# Reading the interface between a minibinder and a Bacteroidales hydrolase

The starting design was a helical minibinder of 72 residues, set against a hydrolase from Bacteroidales. Every structure here is a model, and every verdict on binding is a prediction drawn from the modeled interface, with nothing measured.

Target sequence: MKIAVDFDGTIVEHAYPAIGKEIPFAVATLKRLQEDRHKLILWSVREGELLEEAVQWCKERGLEFYAVNRDYPEEEAEKNNHFSRKLKADLFIDDRNIGGLPDWGSIYEMVTHKLTFEDIYSGQDDDYQTSRHGNHHRSHHKKGFFARFK

Starting design: MLSKEEKLKILRDFVKLYKSKGEKQNKKNFYKAAVEFALKSKDYDIADLLMDLYVKYGGKDISDEDLKEFVQ

The predicted pose of the binder on its target:
């Protein structure tokens, strides 16, 4: 699959313009998905030097994307006028998706086994718990979440 | 790069932590242990090693024989 992945709030905690702490296993999971032949696109609101910093941060950790803020590596912004254009991807991993961001273990299972949030919450081998009550103010550090430890 | 012996030592320590998370070996307790264990690591080999272990054994009981086979 071609998978669009956000950076701030998805791979790292929100600290824009700074780079926050890695969300546990974000990089390791993404690297494994690439080994499984998925194409990863970094799709970030970062631009210029801030974007290059995010790309370099990932590269230092062994994560290199198929493309960055574009559909394919050779795509040129001038040619396509990328302002506000929706990326062509099969899947989007972003903490602002309507269901929120699951832990990266759940994300691995969802991508690999083509599971939905419904499958994860009501599935037969439901090892993961997420907030069914939609507590967004307390989405991290809730009982049963795989959020960062304090 | 970690040697086989170094990996085995790390994984034995991890499995001890994994088993301490509850009576049941499951993916949730694996992930909790993995986060706790890898928290101090700036060496991304440990995170990758635990991810590879998760893919193969996550949600299962992991014996020392399993670890010996895994690091070969």
């Amino acid at each position: 699959m071609k998978i669009a992945v956000d950076f701030d709030g998805t791979i790292v905690e929100h600290a824009y313009p700074a780079i926050g702490k890695e969300i546990p296993f974000a990089v390791a999971t993404l690297k494994r998905l690439q080994e499984d032949r998925h194409k990863l696109i970094l799709w970030s609101v970062r631009e210029g030097e801030l974007l290059e910093e995010a790309v370099q941060w990932c590269k230092e950790r062994g994560l290199e994307f198929y493309a960055v803020n574009r559909d394919y590596p050779e795509e040129e912004a001038e040619k396509n006028n990328h302002f506000s254009r929706k990326l062509k991807a099969d899947l989007f991993i972003d903490d602002r998706n309507i269901g929120g961001l699951p832990d990266w273990g759940s994300i691995y299972e969802m991508v690999t086994h083509k599971l939905t949030f419904e499958d994860i919450y009501s599935g037969q081998d439901d090892d993961y718990q997420t907030s069914r009550h939609g507590n967004h103010h307390r989405s991290h550090h809730k009982k049963g979440f795989f959020a960062r430890f304090k | 790069m970690l040697s086989k012996e170094e990996k085995l030592k790390i994984l034995r320590d991890f499995v001890k932590l994994y088993k301490s998370k509850g009576e049941k070996q499951n993916k949730k307790n694996f992930y909790k242990a993995a986060v706790e264990f890898a928290l101090k690591s700036k060496d991304y080999d440990i995170a990758d090693l635990l991810m590879d272990l998760y893919v193969k054994y996550g949600g299962k009981d992991i014996s020392d024989e399993d670890l010996k086979e895994f690091v070969q």

The binder met the target with its second and third helices. Its Tyr31, Ala34, Val35 and Leu50 gathered around Phe25, on a target loop, while its Met51, Tyr54 and Val55 lay against Tyr108, on a target helix.

Charged residues bordered this patch. Binder Lys27 formed a salt bridge with target Glu109, and binder Lys28 reached target Asp127. Along helix 3, the binder's Asp48 and Asp52 paired with the target's Lys31 and Arg32, and its Tyr44 hydrogen-bonded to target Arg61.

Each trial altered the working design, meaning the best one so far, and was compared with it. Changes are always written in the binder's numbering.

## The aromatic residues at the center

Trial 1 made the change Y31A, trimming a tyrosine that touched the target's Phe25, Asp103 and Gly105. The variant came out far behind in the prediction, and the model could not place it reliably on the target. Losing the ring probably left a hollow in the middle of the interface.

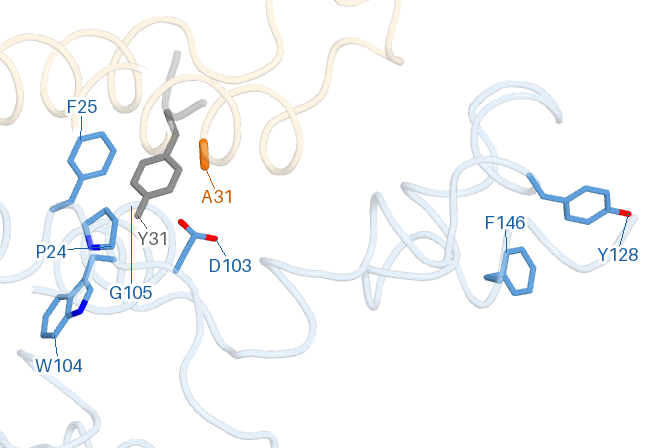
Y31A near target Phe25, Asp103 and Gly105, with the old side chain in gray, the new one in orange and target residues in blue. The close-ups each come from a single predicted structure, whose polar contacts are dashed; the description keeps to bonds found in a majority of the models.

Trial 2 combined Y31F/A47S, removing that tyrosine's hydroxyl and adding one to an alanine that only grazed target Phe25 and Ala28. Predicted affinity was higher, and this became the working design. Phe31 kept the tyrosine's partners and added target Trp104, while Ser47 made fuller contact with Phe25. A less polar ring may suit this spot, but either change could have supplied the gain.

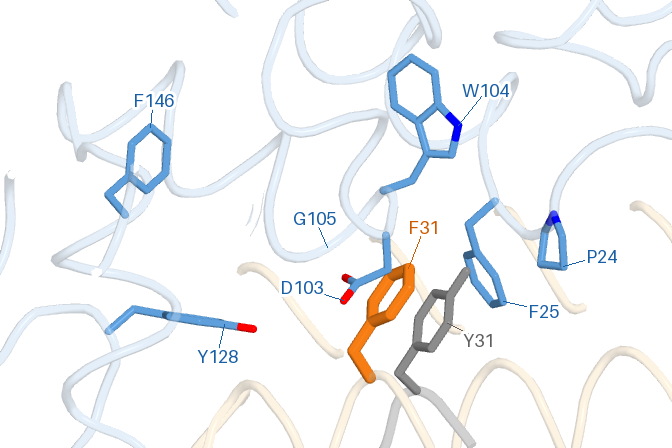
Y31F among target Phe25, Asp103, Trp104 and Gly105.

Trial 3 tried Y54H on the tyrosine that lay against target Tyr108 and Glu109 and hydrogen-bonded to the latter. It underperformed badly in silico, yielding no dependable binding arrangement. Histidine is shorter and more polar, so it may have been unable to cover Tyr108 and reach Glu109 at once.

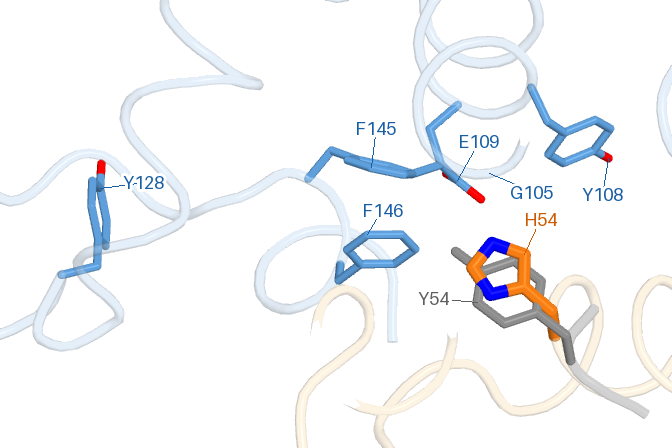
Y54H beside target Gly105, Tyr108 and Glu109.

In trial 4, F31L replaced the ring touching target Phe25, Asp103, Trp104 and Gly105. The result was far inferior by the score. Leucine retained only Gly105, and binder Lys27 lost contact with target Asp127. Hydrophobicity alone was apparently insufficient: a broad, flat ring seems needed to span the two sides of this site.

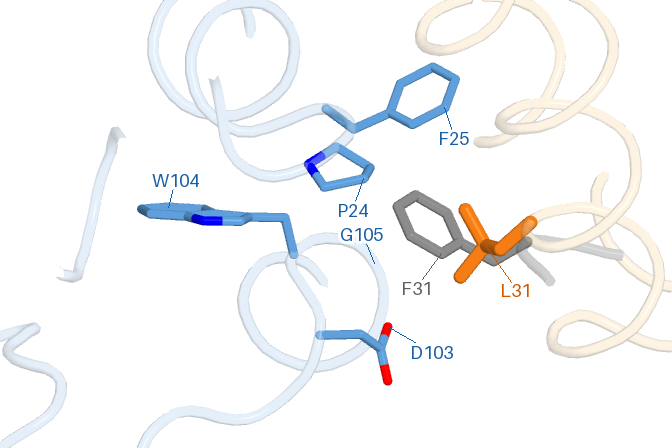
F31L with target Phe25, Asp103, Trp104 and Gly105.

## Along helix 2

Trial 5 introduced K28I at a lysine that, in the working design, rested against target Tyr128. Predicted affinity was much lower. Isoleucine found no lasting partner, and neighboring Lys27 came away from target Asp127 and Tyr128. A short, branched hydrocarbon probably offered neither the reach nor the charge for this aspartate-rich loop.

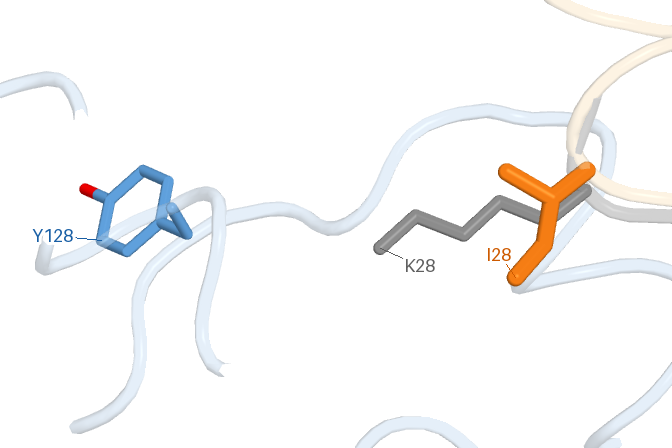
K28I next to target Tyr128.

Trial 6 paired K28R/V35F, changing the same lysine along with a valine that sat against target Pro24 and Phe25. The pair fell well behind in the prediction. Arg28 hydrogen-bonded to the backbone of target Ile120, and binder Met51 gained contact with target Arg32, but Phe35 touched only Pro24. The binder also lost contacts from Ala38 to Phe25, Phe31 to Trp104 and Lys27 to Asp127. Crowding by the new ring was plausible, though this trial alone could not separate the changes.

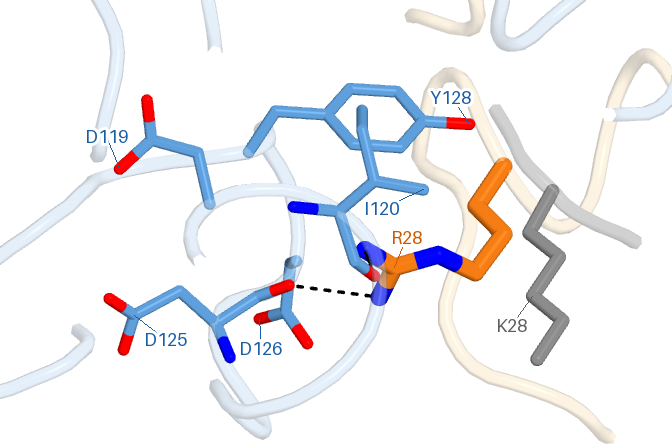
K28R near target Ile120, Asp126 and Tyr128.

Trial 7 made A38E, at a small residue in contact with target Phe25. It underperformed in silico. Glutamate still touched Phe25, but binder Lys27 lost target Asp127 and Tyr128. A carboxylate is costly to pull out of water beside a nonpolar ring, which may account for the drop.

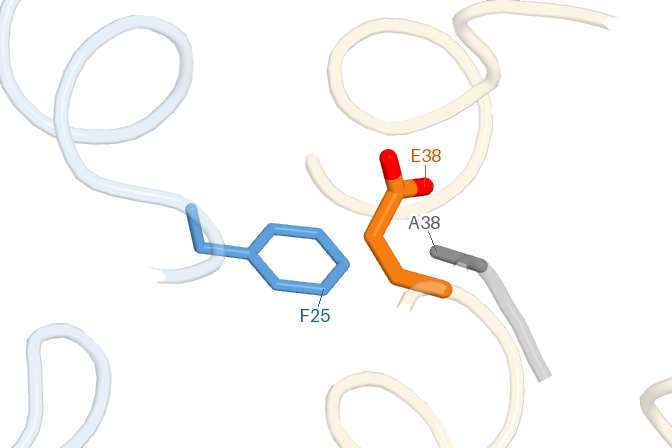
A38E beside target Phe25.

With V35A, trial 8 shortened the valine lying against target Pro24 and Phe25. This design was markedly inferior by the score. Alanine reached only Phe25, the binder settled in a different position, and its Lys27 again parted from target Asp127 and Tyr128. Valine appears to be sized to meet both loop residues together.

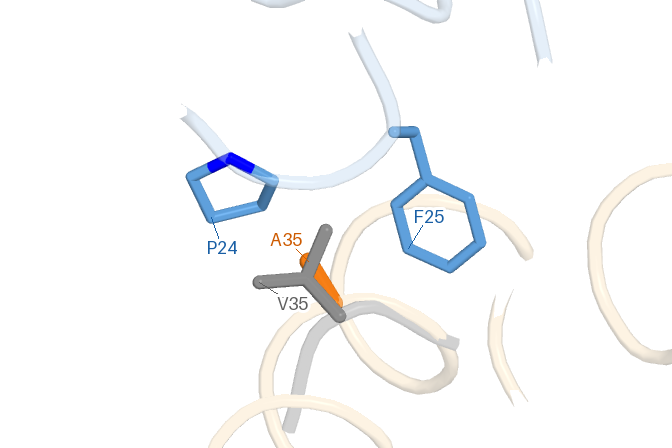
V35A with target Pro24 and Phe25.

Trial 9 applied K28R alone to the lysine next to target Tyr128. It came out ahead in the prediction and was carried forward. Arginine kept the Tyr128 contact and added a hydrogen bond to the backbone of target Ile120. Its guanidinium group likely helped by preserving the positive charge while offering more hydrogen-bond donors at a longer reach. The result also pointed to V35F as the liability in trial 6.

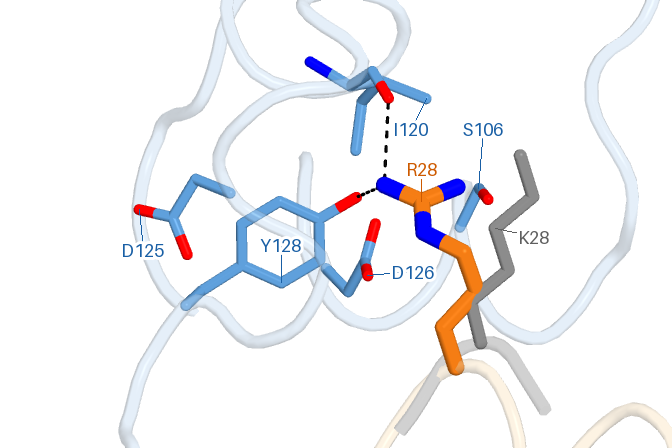
K28R among target Ile120, Asp125, Asp126 and Tyr128.

Trial 10 tested L39M, where leucine only brushed target Pro24. Predicted affinity was far lower. The binder moved on the target, leaving methionine in faint contact with target Trp104 and Gly105. The leucine's slight contact does not explain so large a loss, though it may have helped hold the binder's own shape.

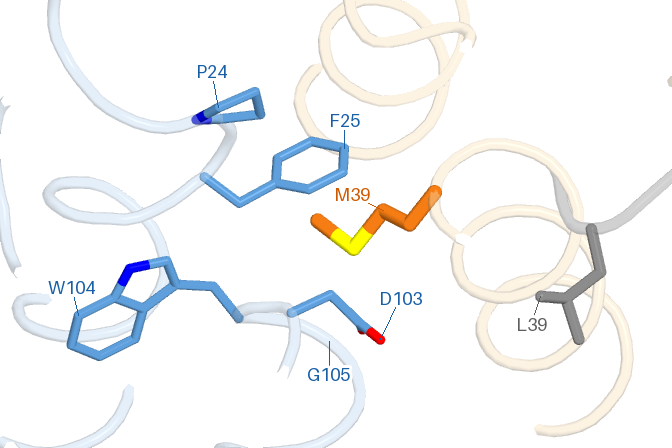
L39M near target Pro24, Trp104 and Gly105, with the old binder overlaid on the new pose.

## On either side of the hydrophobic patch

Trial 11 used Y54W to enlarge the ring that touched target Tyr108 and hydrogen-bonded to Glu109. The variant underperformed by a wide margin in silico. Tryptophan contacted target Gly105, Tyr108 and Glu109, but the hydrogen bond was gone. Taken with the histidine result, this suggests that tyrosine's precisely placed hydroxyl mattered more than added surface.

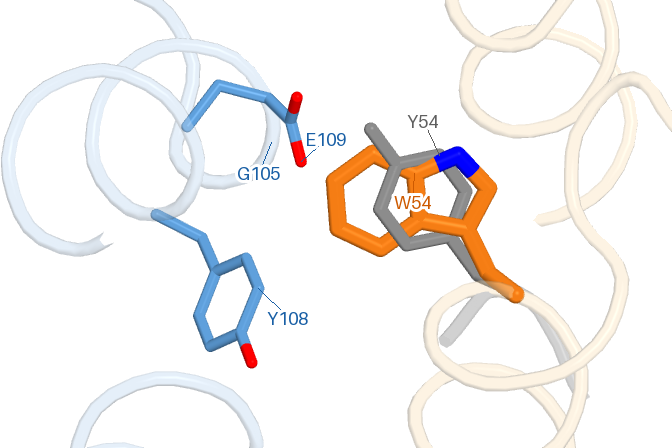
Y54W against target Gly105, Tyr108 and Glu109.

Trial 12 repeated V35A, now with Arg28 in the binder and the valine still touching target Pro24 and Phe25. It came out far behind in the prediction. This time alanine held Pro24 and missed Phe25, while binder Phe31 lost target Asp103. In both backgrounds, a lone methyl group seemed too small to serve both partners.

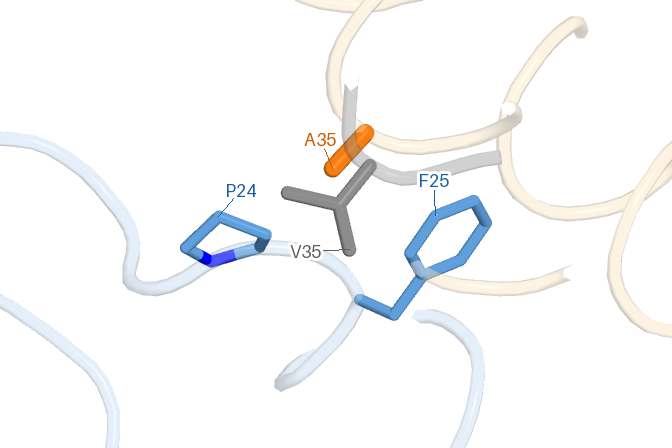
V35A beside target Pro24 and Phe25.

Trial 13 joined R28Y/L39I. The arginine had been bonded to the target's Ile120 backbone and touching Tyr128, while the leucine skimmed Pro24. The combination was greatly inferior by the score. The binder repositioned, with Tyr28 against target Gln124 and Ile39 against Pro24, and its Asn26 lost target Asp127. Giving up the arginine's charge and hydrogen bond is a plausible cause, but position 39 had also proved sensitive, so neither change can be singled out.

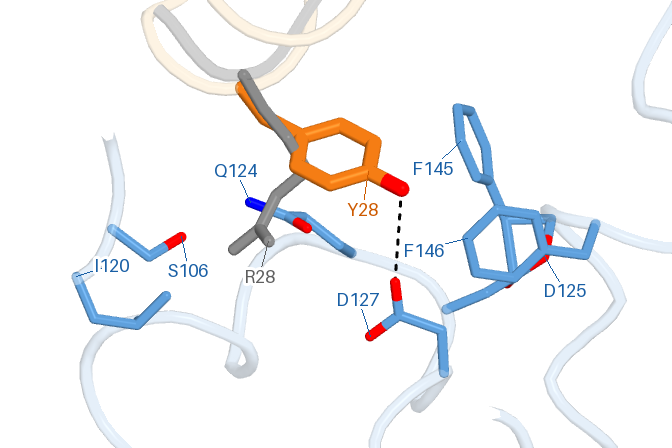
R28Y near target Ile120, Gln124 and Asp127.

In trial 14, L50W put the largest side chain in place of a leucine touching target Phe25. Predicted affinity was sharply lower, and the model gave no trustworthy complex. With several binder residues already enclosing Phe25, there was probably no room for an indole ring.

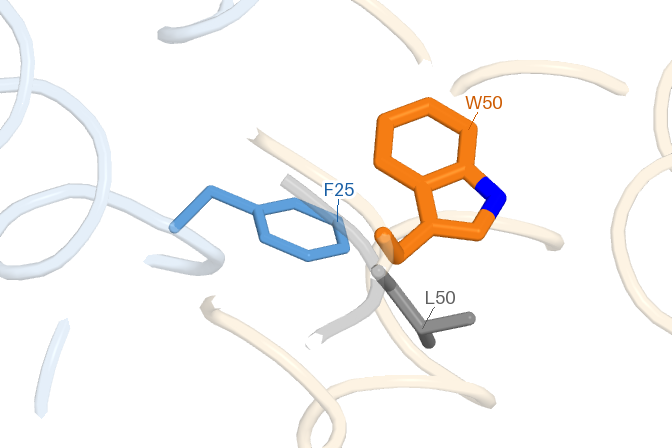
L50W next to target Phe25.

## Helix 3 and the target's acidic loop

Trial 15 made Y44Q. The tyrosine had started out bonded to target Arg61, but in the working design it merely grazed Glu22. The glutamine variant outperformed in silico and became the working design. Gln44 settled against target Val27 and Arg61. A slimmer, flexible polar side chain may fit this edge more easily than a rigid ring.

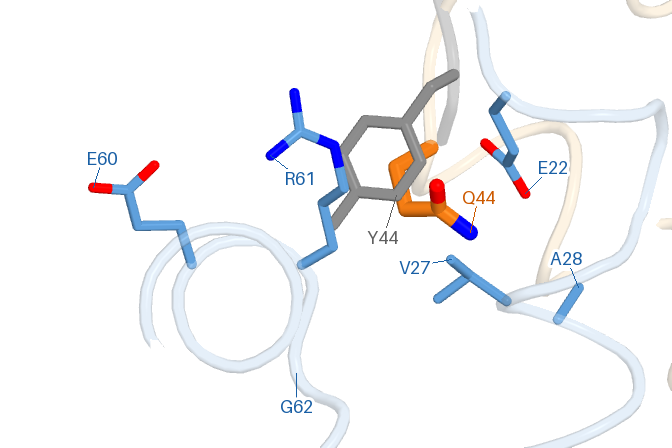
Y44Q among target Glu22, Val27 and Arg61.

Trial 16 introduced K27S. This lysine formed a salt bridge with target Glu109, lay along Asp127 and Tyr128, and hydrogen-bonded to Asp127 through its backbone. The variant landed far behind in the prediction. Serine held no consistent contact, and the binder slid into another position. Its Tyr54 gained some packing against Glu109, but its Arg28 lost target Ile120 and Tyr128, and its Phe31 lost Trp104. The lysine probably anchored this whole end by linking a target helix to the acidic loop.

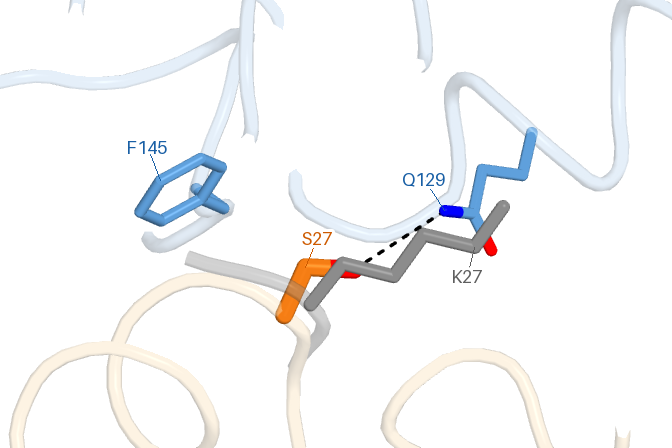
K27S near target Gln129 and Phe145, with the old binder overlaid on the new pose.

Trial 17 tried L50I, swapping the leucine beside target Phe25 for its isomer. Predicted affinity was lower. Isoleucine still touched Phe25, but binder Lys27 lost its backbone bond to target Asp127, and both Lys27 and Arg28 left Tyr128. Branching closer to the backbone may have altered how the helices sat, although the local contact does not explain these distant losses.

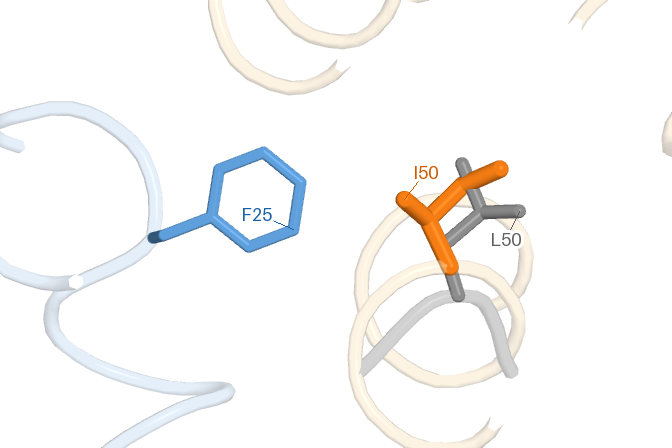
L50I beside target Phe25.

Trial 18 reversed a charge with R28E. The arginine by now hydrogen-bonded to the target backbone at Ile120 and Asp126 and touched Gln124 and Tyr128. The result was inferior by the score. Glutamate kept no stable partner, and binder Lys27 lost its hold on target Asp127. A carboxylate cannot donate those hydrogen bonds and was likely repelled by the loop's aspartates.

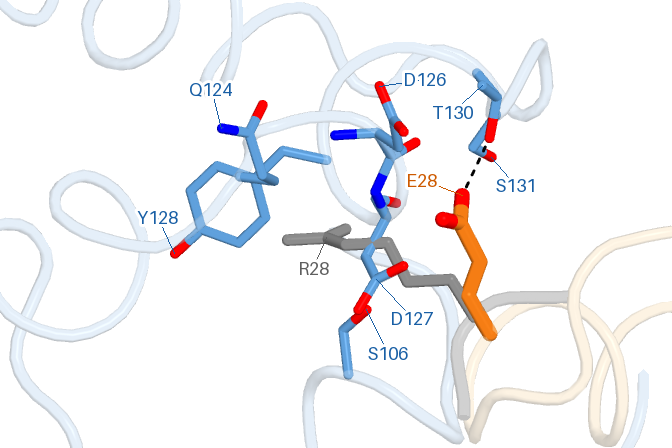
R28E near target Gln124, Asp126, Asp127 and Tyr128.

## What this target wants

The best design overall came from trial 15 and carried K28R/Y31F/Y44Q/A47S. It came out far ahead of the starting design in the prediction, with a confidently modeled interface.

Final design: MLSKEEKLKILRDFVKLYKSKGEKQNKRNFFKAAVEFALKSKDQDISDLLMDLYVKYGGKDISDEDLKEFVQ

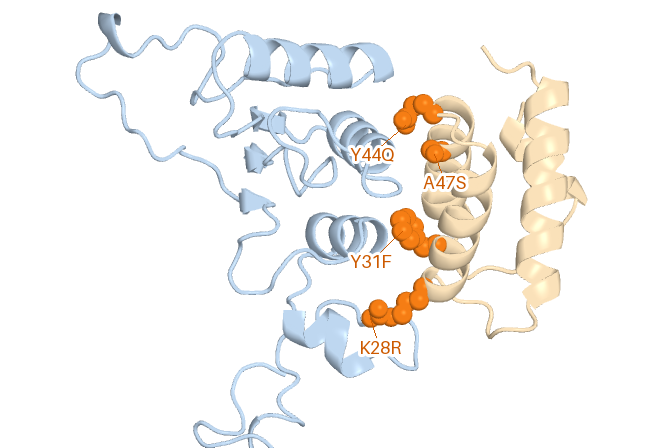
The final complex, with the target in pale blue, the binder in pale orange and side chains that differ from the start as orange spheres.

The predictions favor a closely fitted nonpolar pocket around target Phe25. On the binder, that means an aromatic ring at 31, valine at 35, alanine at 38 and leucine at 50. The best design had Phe31 with Ser47, a pair tested only together. Nearby, the models prefer Tyr54 for covering target Tyr108 while bonding to Glu109.

Toward the acidic loop, they favor long, positive side chains: binder Lys27 to bridge to target Glu109, and Arg28 to bond to the target backbone. At the opposite edge, glutamine was preferred to tyrosine at binder position 44. The binder's Met51 and Val55, and its salt bridges from Asp48 and Asp52, were also part of the final interface but were never varied.

The predictions argue against shrinking binder positions 31 or 35, adding bulk at 35 or 50, placing acids at 28 or 38, and removing the positive charges at 27 and 28. Even conservative swaps at 39, 50 and 54 fared poorly in the models, so matching a side chain's general character is unlikely to be enough without matching its shape.